Our target was the cell division protein ZapA from Loigolactobacillus: MAEQKRRFKVVIDGKSYIIIGDATDAHIQAVTQLVNEQLKQIKSLVPNLDDEQAAILLAINTVSDQLKQQATIEQLEKENKQLKQQSSASDDSDEKQRGN

We began with this nanobody: QVQLQESGGGLVQAGGSLRLSCAASGRTIGIYIVGWFRQAPGTEREFVAAILAIFDKAYYADSVKGRFTISIDKAKNTVYLQMNSLKPEDTAVYYCAAKWLLNFPGEYDYWGQGTQVTVSS

Co-folded model of the target and the binder:
């Protein structure tokens, strides 16, 4: 299961690459399409933007979005834990009444 | 939020110079690109110049290359457009724009109110 690595040929910004990993064809296709769309959008902001700068800006934006998504996940997990504790605390109300 | 304030516009004779300033205030950390655009009456807004704030790397429209210089003072959160050898065709309202993180679609997120530049012949 963990040793199943596949090779995927993708075209990003007109250049061919081989991606090696444990992923579905559909996932690799979606990633490739999104990368190409985002590079096109980045390049539309600044005429004559070179390929290196476009790639670095994409990387920065992607990592920034990843960190934002992680923060959102942590907040939602905290809220979910609080809701479960409130449900459990309603069942164990004797301790709260005594402590208060 | 980010607010952009242009200054330095005015009336100048052909061949003269002006320096425009774009001061950014508010939540400026995370601004990656600052650009200048211009629009004359009856025309579409056009790109003039941009600077990648992180790398101090500048890009120019062909029509202004060699005459205009964009620069950034990161300590003052201010971007400058030095305009030399001005022509009547440079007459327009100049807008400063900023991209805060590379979100989609590929459009600038913040715009200034504009400053008028008029070049008399």
């Amino acid at each position: 299961m963990a040793e199943q690595k596949r090779r995927f040929k993708v075209v990003i910004d007109g250049k061919s690459y081989i991606i090696i990993g444990d992923a579905t064809d559909a996932h690799i296709q979606a990633v490739t399409q999104l990368v190409n769309e985002q590079l096109k959008q980045i390049k539309s902001l600044v005429p004559n933007l070179d390929d290196e700068q476009a790639a670095i800006l994409l990387a920065i934006n992607t990592v920034s979005d990843q960190l934002k998504q992680q923060a959102t996940i942590e907040q939602l997990e905290k809220e979910n834990k609080q809701l479960k504790q409130q449900s459990s605390a309603s069942d164990d109300s004797d301790e709260k009444q005594r402590g208060n | 939020q980010v607010q952009l304030q242009e200054s330095g516009g005015g009336l100048v004779q052909a061949g003269g110079s002006l320096r425009l300033s774009c001061a950014a205030s508010g939540r400026t950390i995370g601004i990656y690109i600052v650009g200048w655009f211009r629009q004359a009456p009856g025309t579409e807004r056009e790109f003039v110049a941009a600077i990648l704030a992180i790398f101090d790397k500048a890009y120019y429209a062909d029509s202004v290359k060699g005459r205009f210089t964009i620069s950034i003072d990161k300590a003052k959160n201010t971007v400058y457009l030095q305009m030399n050898s001005l022509k009547p065709e440079d007459t327009a309202v100049y807008y400063c724009a900023a991209k805060w993180l590379l979100n989609f679609p590929g459009e600038y997120d913040y715009w200034g109110q504009g400053t008028q530049v008029t070049v008399s012949s």

The site lay across ZapA helices and a loop running from Val46 to Asp50. The nanobody's CDR2 covered that loop and the helix after it, while CDR3 rested against the target's Gln38, Gln41 and Leu45. Residues are numbered sequentially, without an antibody scheme. All structures and binding effects here came from computation, so please don't take them for laboratory results.

## Candidate 1: Phe104→Leu

Phe104→Leu, in CDR3, gave a better predicted binder and became the current lead. The phenylalanine had rested on ZapA's Gln38 and Gln41, whereas leucine settled against Ile42, Leu57 and Asn61. The backbone of binder residues 101, 103 and 104 now hydrogen-bonded to that asparagine, suggesting that the smaller side chain let the loop reseat.

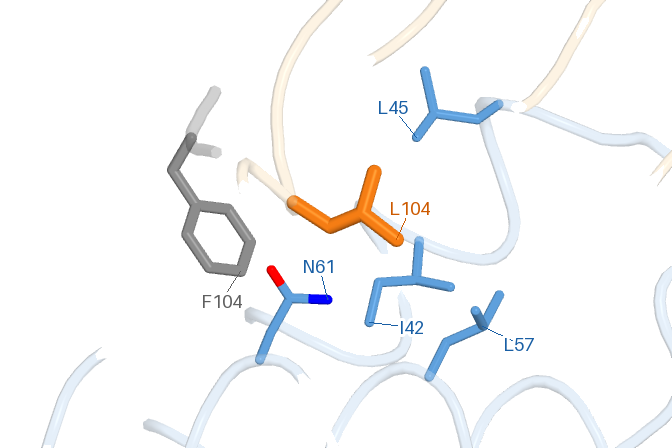
Phe104→Leu, with the old binder laid onto the new pose, shows the old side chain in gray, the new in orange, and ZapA's Ile42, Leu45, Leu57 and Asn61 in blue. Here and below, any dashes link polar atoms that lie close in one sampled model; the description keeps to bonds found in a majority of the models.

## Candidate 2: Tyr59→Ser/Leu102→Val

Tyr59→Ser/Leu102→Val was predicted to be very damaging, and no reliable pose emerged. In the current lead, CDR2's Tyr59 covered the target's Val46, Asn48 and Leu49 and hydrogen-bonded to Gln53, while CDR3's Leu102 only grazed a helix. We couldn't separate the two effects.

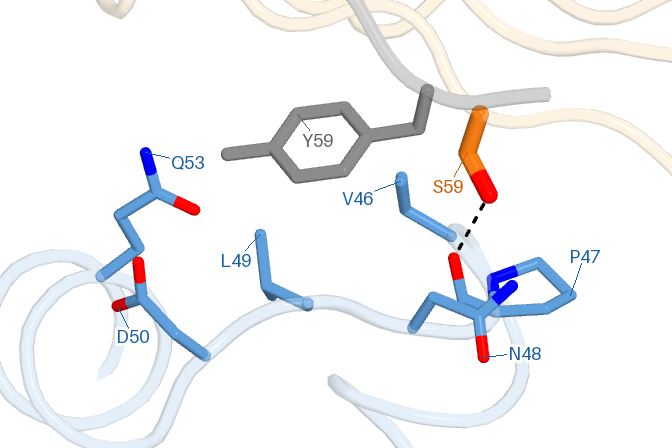
Tyr59→Ser is shown beside ZapA's Val46 to Asp50 and Gln53.

## Candidate 3: Glu107→Gly

Glu107→Gly, in CDR3, was predicted to be tolerated, with no real gain, and wasn't kept. Either residue merely brushed ZapA's Leu45, so the acidic side chain apparently contributed little.

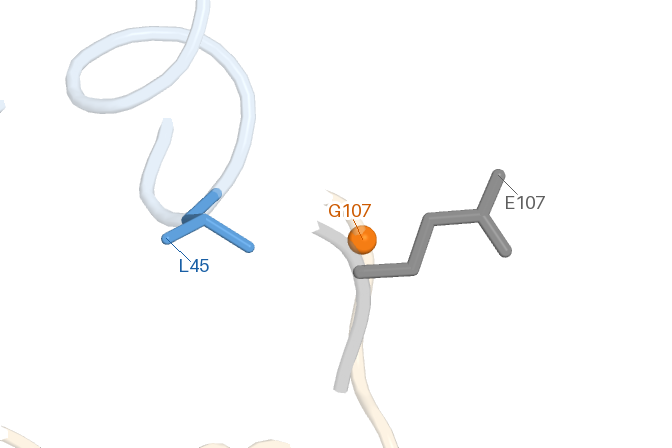
Glu107→Gly appears with the target's Leu45.

## Candidate 4: Leu104→Ser

With Leu104→Ser, the nanobody was predicted to bind more weakly. Serine kept none of leucine's hold on ZapA's Ile42, Leu57 and Asn61, and the binder's Leu101 lost its backbone bond to Asn61. A small polar group probably couldn't fill this largely hydrophobic patch.

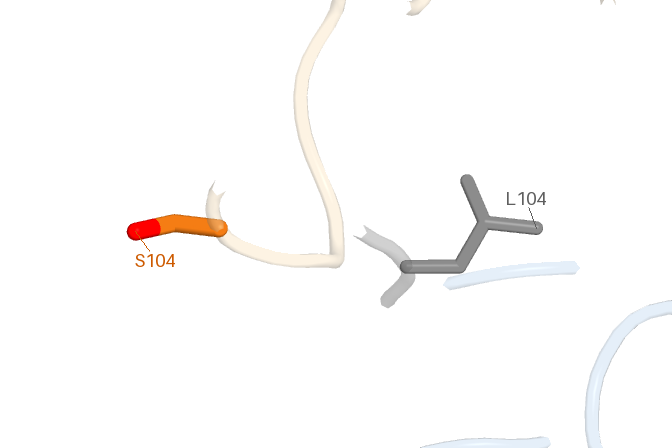
Leu104→Ser is shown with the old binder laid onto the new pose and no target residue near enough to draw.

## Candidate 5: Tyr59→Asp

Tyr59→Asp made a far poorer predicted binder, which couldn't be placed with confidence. Think of what the tyrosine had covered: ZapA's Val46 and Leu49 were likely poor company for a short, charged side chain.

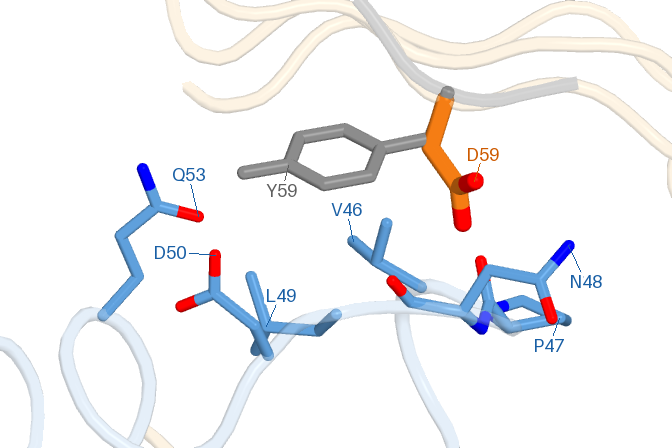
Tyr59→Asp is laid onto the earlier pose, by the target's Val46 to Asp50 and Gln53.

## Candidate 6: Tyr59→Val

Tyr59→Val left predicted binding about the same, so the current lead stayed. Valine gave up the hydrogen bond to ZapA's Gln53 but still touched Val46, Asn48 and Leu49. Nonpolar contact with the loop seemed to matter more than the hydroxyl.

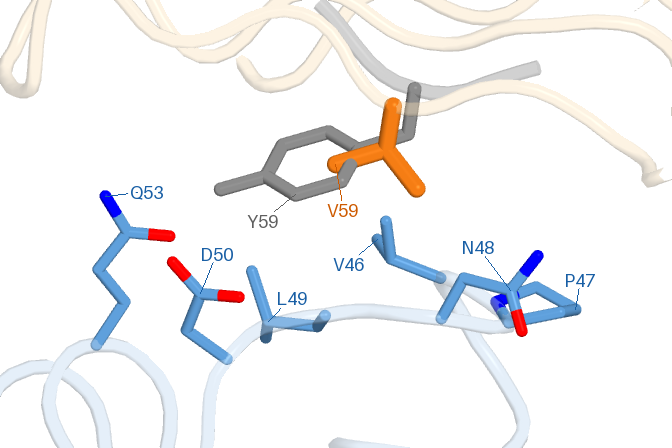
Tyr59→Val appears with ZapA's Val46 to Asp50 and Gln53.

## Candidate 7: Leu101→Phe

Back in CDR3, Leu101→Phe was predicted to impair binding. Phenylalanine found no lasting contact, and binder residues 101 and 103 both lost their backbone bonds to the target's Asn61. Perhaps the ring pushed the loop out of position.

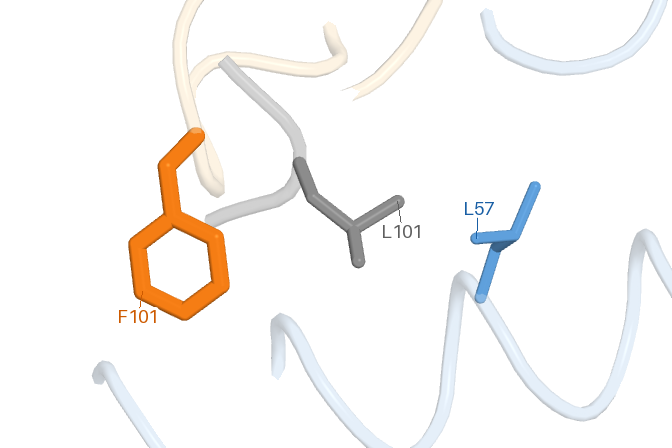
Leu101→Phe is drawn with ZapA's Leu57.

## Candidate 8: Leu104→Ser/Pro105→Arg

The pair Leu104→Ser/Pro105→Arg was inferior by the score. Serine only skimmed ZapA's Gln41, and arginine gave up proline's contacts with Gln38 and Gln41 without finding a steady partner. Since Leu104→Ser had been unfavorable alone, we learned little about the arginine.

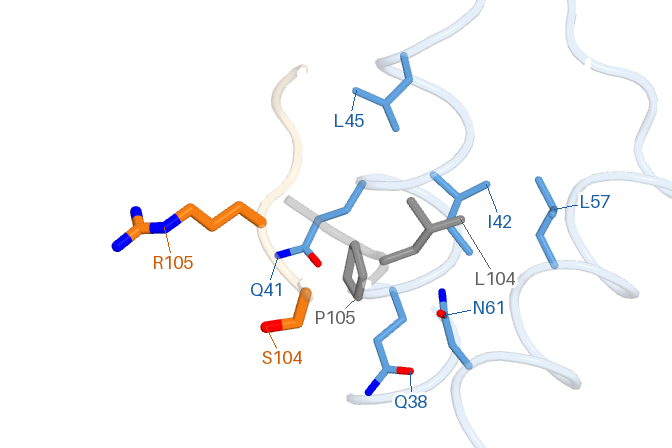
Leu104→Ser/Pro105→Arg is shown among the target's Gln38, Gln41, Ile42, Leu45, Leu57 and Asn61.

## Candidate 9: Lys57→Ile

Lys57→Ile, in CDR2, was predicted to impair binding severely, leaving no trustworthy pose. Lysine had formed a salt bridge with ZapA's Asp50, and a branched hydrocarbon may have been ill suited to those polar surroundings.

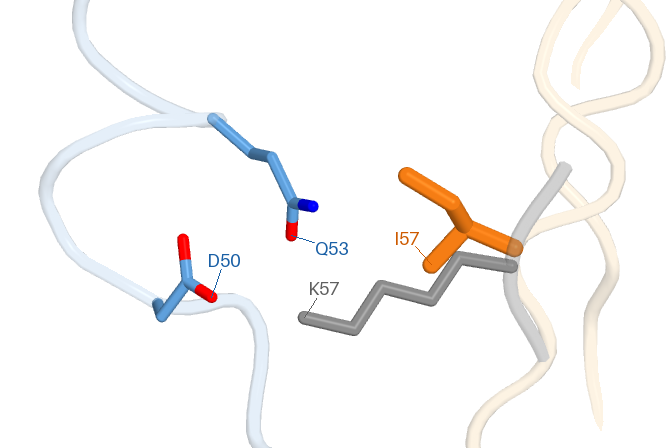
Lys57→Ile is laid onto the earlier pose, beside ZapA's Asp50 and Gln53.

## Candidate 10: Leu102→Ile

Leu102→Ile produced a much poorer predicted binder with an uncertain placement. Leucine had only lightly touched the target's Ile60, Asn61, Ser64 and Lys68, so the contacts didn't explain this. Branching next to the backbone might have disturbed CDR3, as it might have with valine earlier.

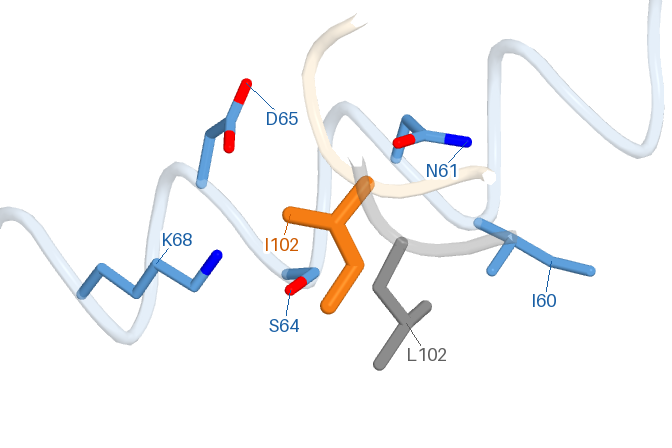
Leu102→Ile is laid onto the earlier pose, with ZapA's Ile60, Asn61, Ser64, Asp65 and Lys68.

## Candidate 11: Tyr59→Trp

The Tyr59→Trp candidate was predicted to bind more weakly. Tryptophan lay on ZapA's Val46 and Pro47, leaving Asn48 and Leu49, and the pose shifted. The binder's Phe47 and Ala50 lost their contacts with that loop, as though the larger ring had crowded them away.

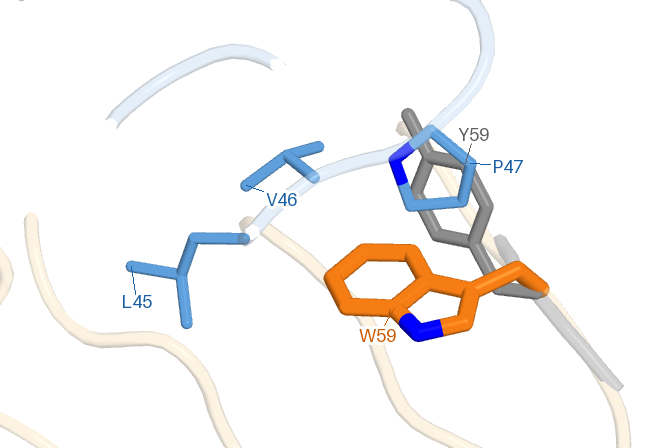
Tyr59→Trp appears by the target's Leu45, Val46 and Pro47, with the old binder laid onto the new pose.

## Candidate 12: Phe55→Ile/Asn103→Glu

Phe55→Ile/Asn103→Glu was far inferior by the score and yielded no dependable structure. CDR2's Phe55 had lain across ZapA's Gln53, Ile56 and Leu57, while Asn103 had bonded through its backbone to the target's Asn61. The lost ring, the added charge or both could have been responsible.

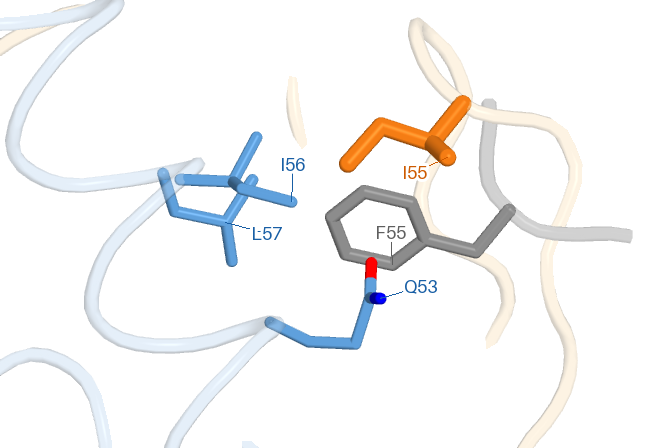
Phe55→Ile is shown with ZapA's Gln53, Ile56 and Leu57.

## Candidate 13: Lys57→Ser/Asn103→Gln

Lys57→Ser/Asn103→Gln was predicted to improve binding, and both mutations joined the current lead. Position 57 traded its salt bridge with ZapA's Asp50 for a hydrogen bond to Gln53, and the binder's Tyr59 gained a bond to the Asp50 backbone. Gln103 kept the backbone bond to the target's Asn61. The visible changes were in CDR2, but this pair alone couldn't assign credit.

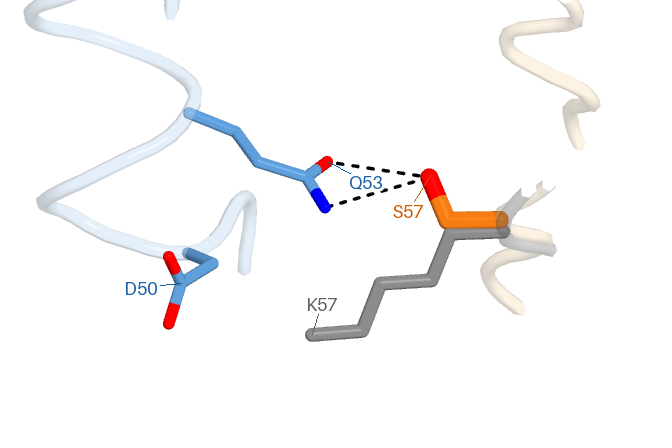
Lys57→Ser appears beside the target's Asp50 and Gln53.

## Candidate 14: Ser57→Lys

Ser57→Lys was predicted to be strongly damaging. The salt bridge to ZapA's Asp50 returned, but the binder's Tyr59 lost its bonds to Gln53 and the Asp50 backbone. Notice that this isolated position 57: with Gln103 present, serine was clearly preferred, possibly because it left room for the tyrosine.

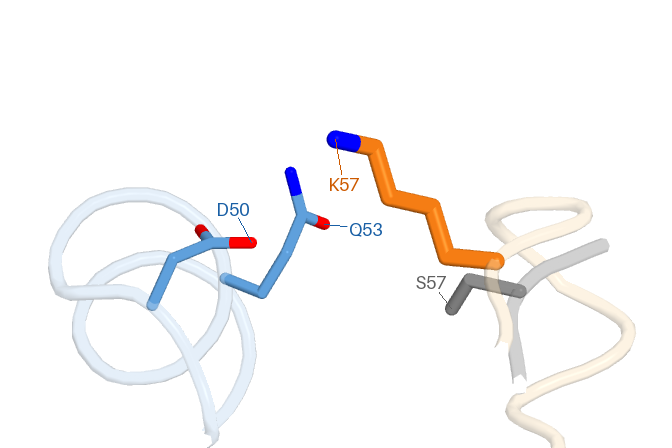
Ser57→Lys is drawn with ZapA's Asp50 and Gln53.

## Candidate 15: Ser57→Pro

Ser57→Pro gave a far poorer predicted binder, without a convincing pose. Proline had no hydroxyl to offer the target's Gln53, and its ring may also have distorted CDR2.

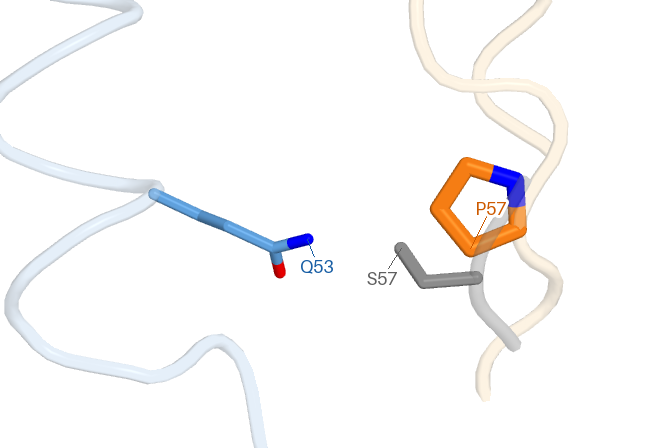
Ser57→Pro is shown next to ZapA's Gln53.

## Candidate 16: Pro105→Arg

With Pro105→Arg, the nanobody was predicted to bind more tightly, and it became the current lead. Proline's contacts with ZapA's Gln38 and Gln41 gave way to a salt bridge with Asp65, and the binder's Ile33 regained the target's Val46. Why had arginine found no partner earlier? Plausibly it needed Leu104 to anchor the loop, although positions 57 and 103 also differed.

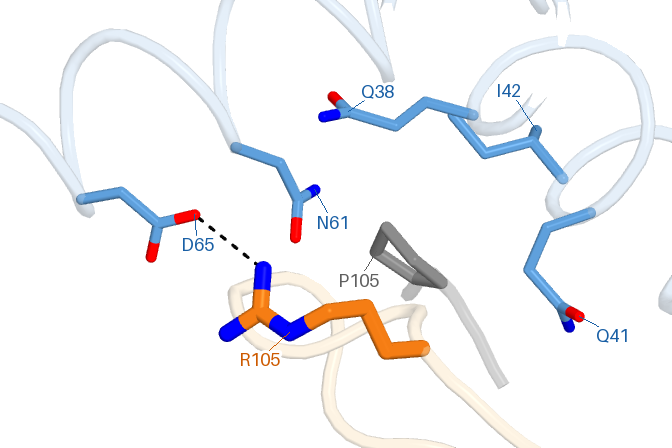
Pro105→Arg appears among the target's Gln38, Gln41, Ile42, Asn61 and Asp65.

## Candidate 17: Phe55→Trp

Phe55→Trp was inferior by the score. Tryptophan still covered ZapA's Gln53, Ile56 and Leu57, but the binder's Tyr59 lost its hold on Asp50. The extra bulk apparently unsettled a neighbor without reaching anything new.

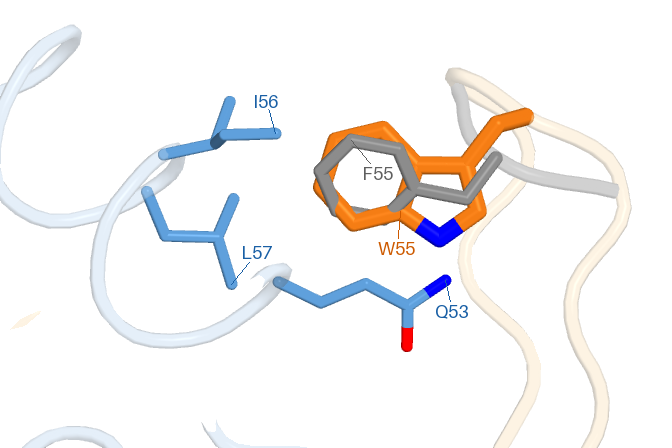
Phe55→Trp is drawn against ZapA's Gln53, Ile56 and Leu57.

## Candidate 18: Ile54→Val/Ser57→Asp

Ile54→Val/Ser57→Asp, both in CDR2, was predicted to impair binding. Valine lost a faint contact with ZapA's Ile60. Aspartate still bonded to Gln53, but the binder's Tyr59 exchanged its bonds to Gln53 and the Asp50 backbone for a different bond to Asp50. Repulsion between the aspartates was possible, though neither mutation was tested alone.

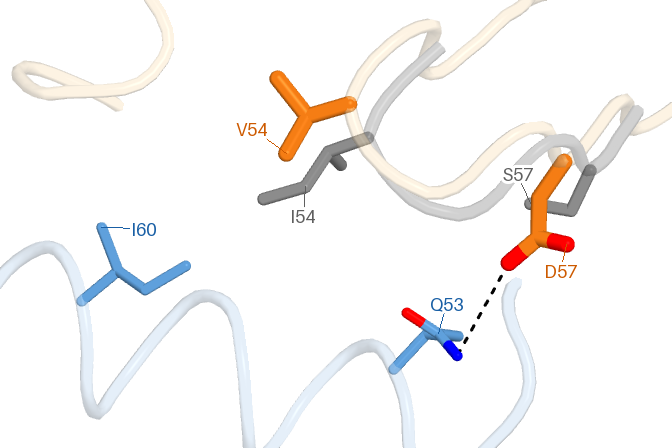
Ile54→Val/Ser57→Asp is shown with the target's Gln53 and Ile60.

## What the predictions favor

The overall best was candidate 16, carrying Lys57→Ser/Asn103→Gln/Phe104→Leu/Pro105→Arg. It was a far better predicted binder than the start, with moderate confidence in its modelled interface.

Here is its sequence: QVQLQESGGGLVQAGGSLRLSCAASGRTIGIYIVGWFRQAPGTEREFVAAILAIFDSAYYADSVKGRFTISIDKAKNTVYLQMNSLKPEDTAVYYCAAKWLLQLRGEYDYWGQGTQVTVSS

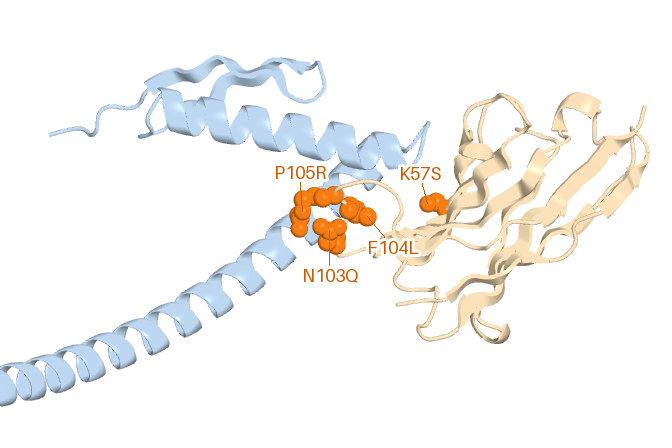
The whole final complex shows ZapA in pale blue and the nanobody in pale orange, with side chains that differ from the start as orange spheres.

So what should you take away? In CDR3, the predictions favor leucine at 104, seated among ZapA's Ile42, Leu45 and Leu57, with the surrounding backbone bonded to Asn61. They also favor keeping leucines at binder positions 101 and 102, and an arginine at 105 reaching the target's Asp65.

In CDR2, they favor phenylalanine at 55 against the helix, a small, neutral hydrogen-bonding residue at 57 facing ZapA's Gln53, and tyrosine or valine at 59 covering the target's loop. They argue against tryptophan at 55 or 59, aspartate at 59, isoleucine or proline at 57, phenylalanine at 101, isoleucine at 102 and serine at 104.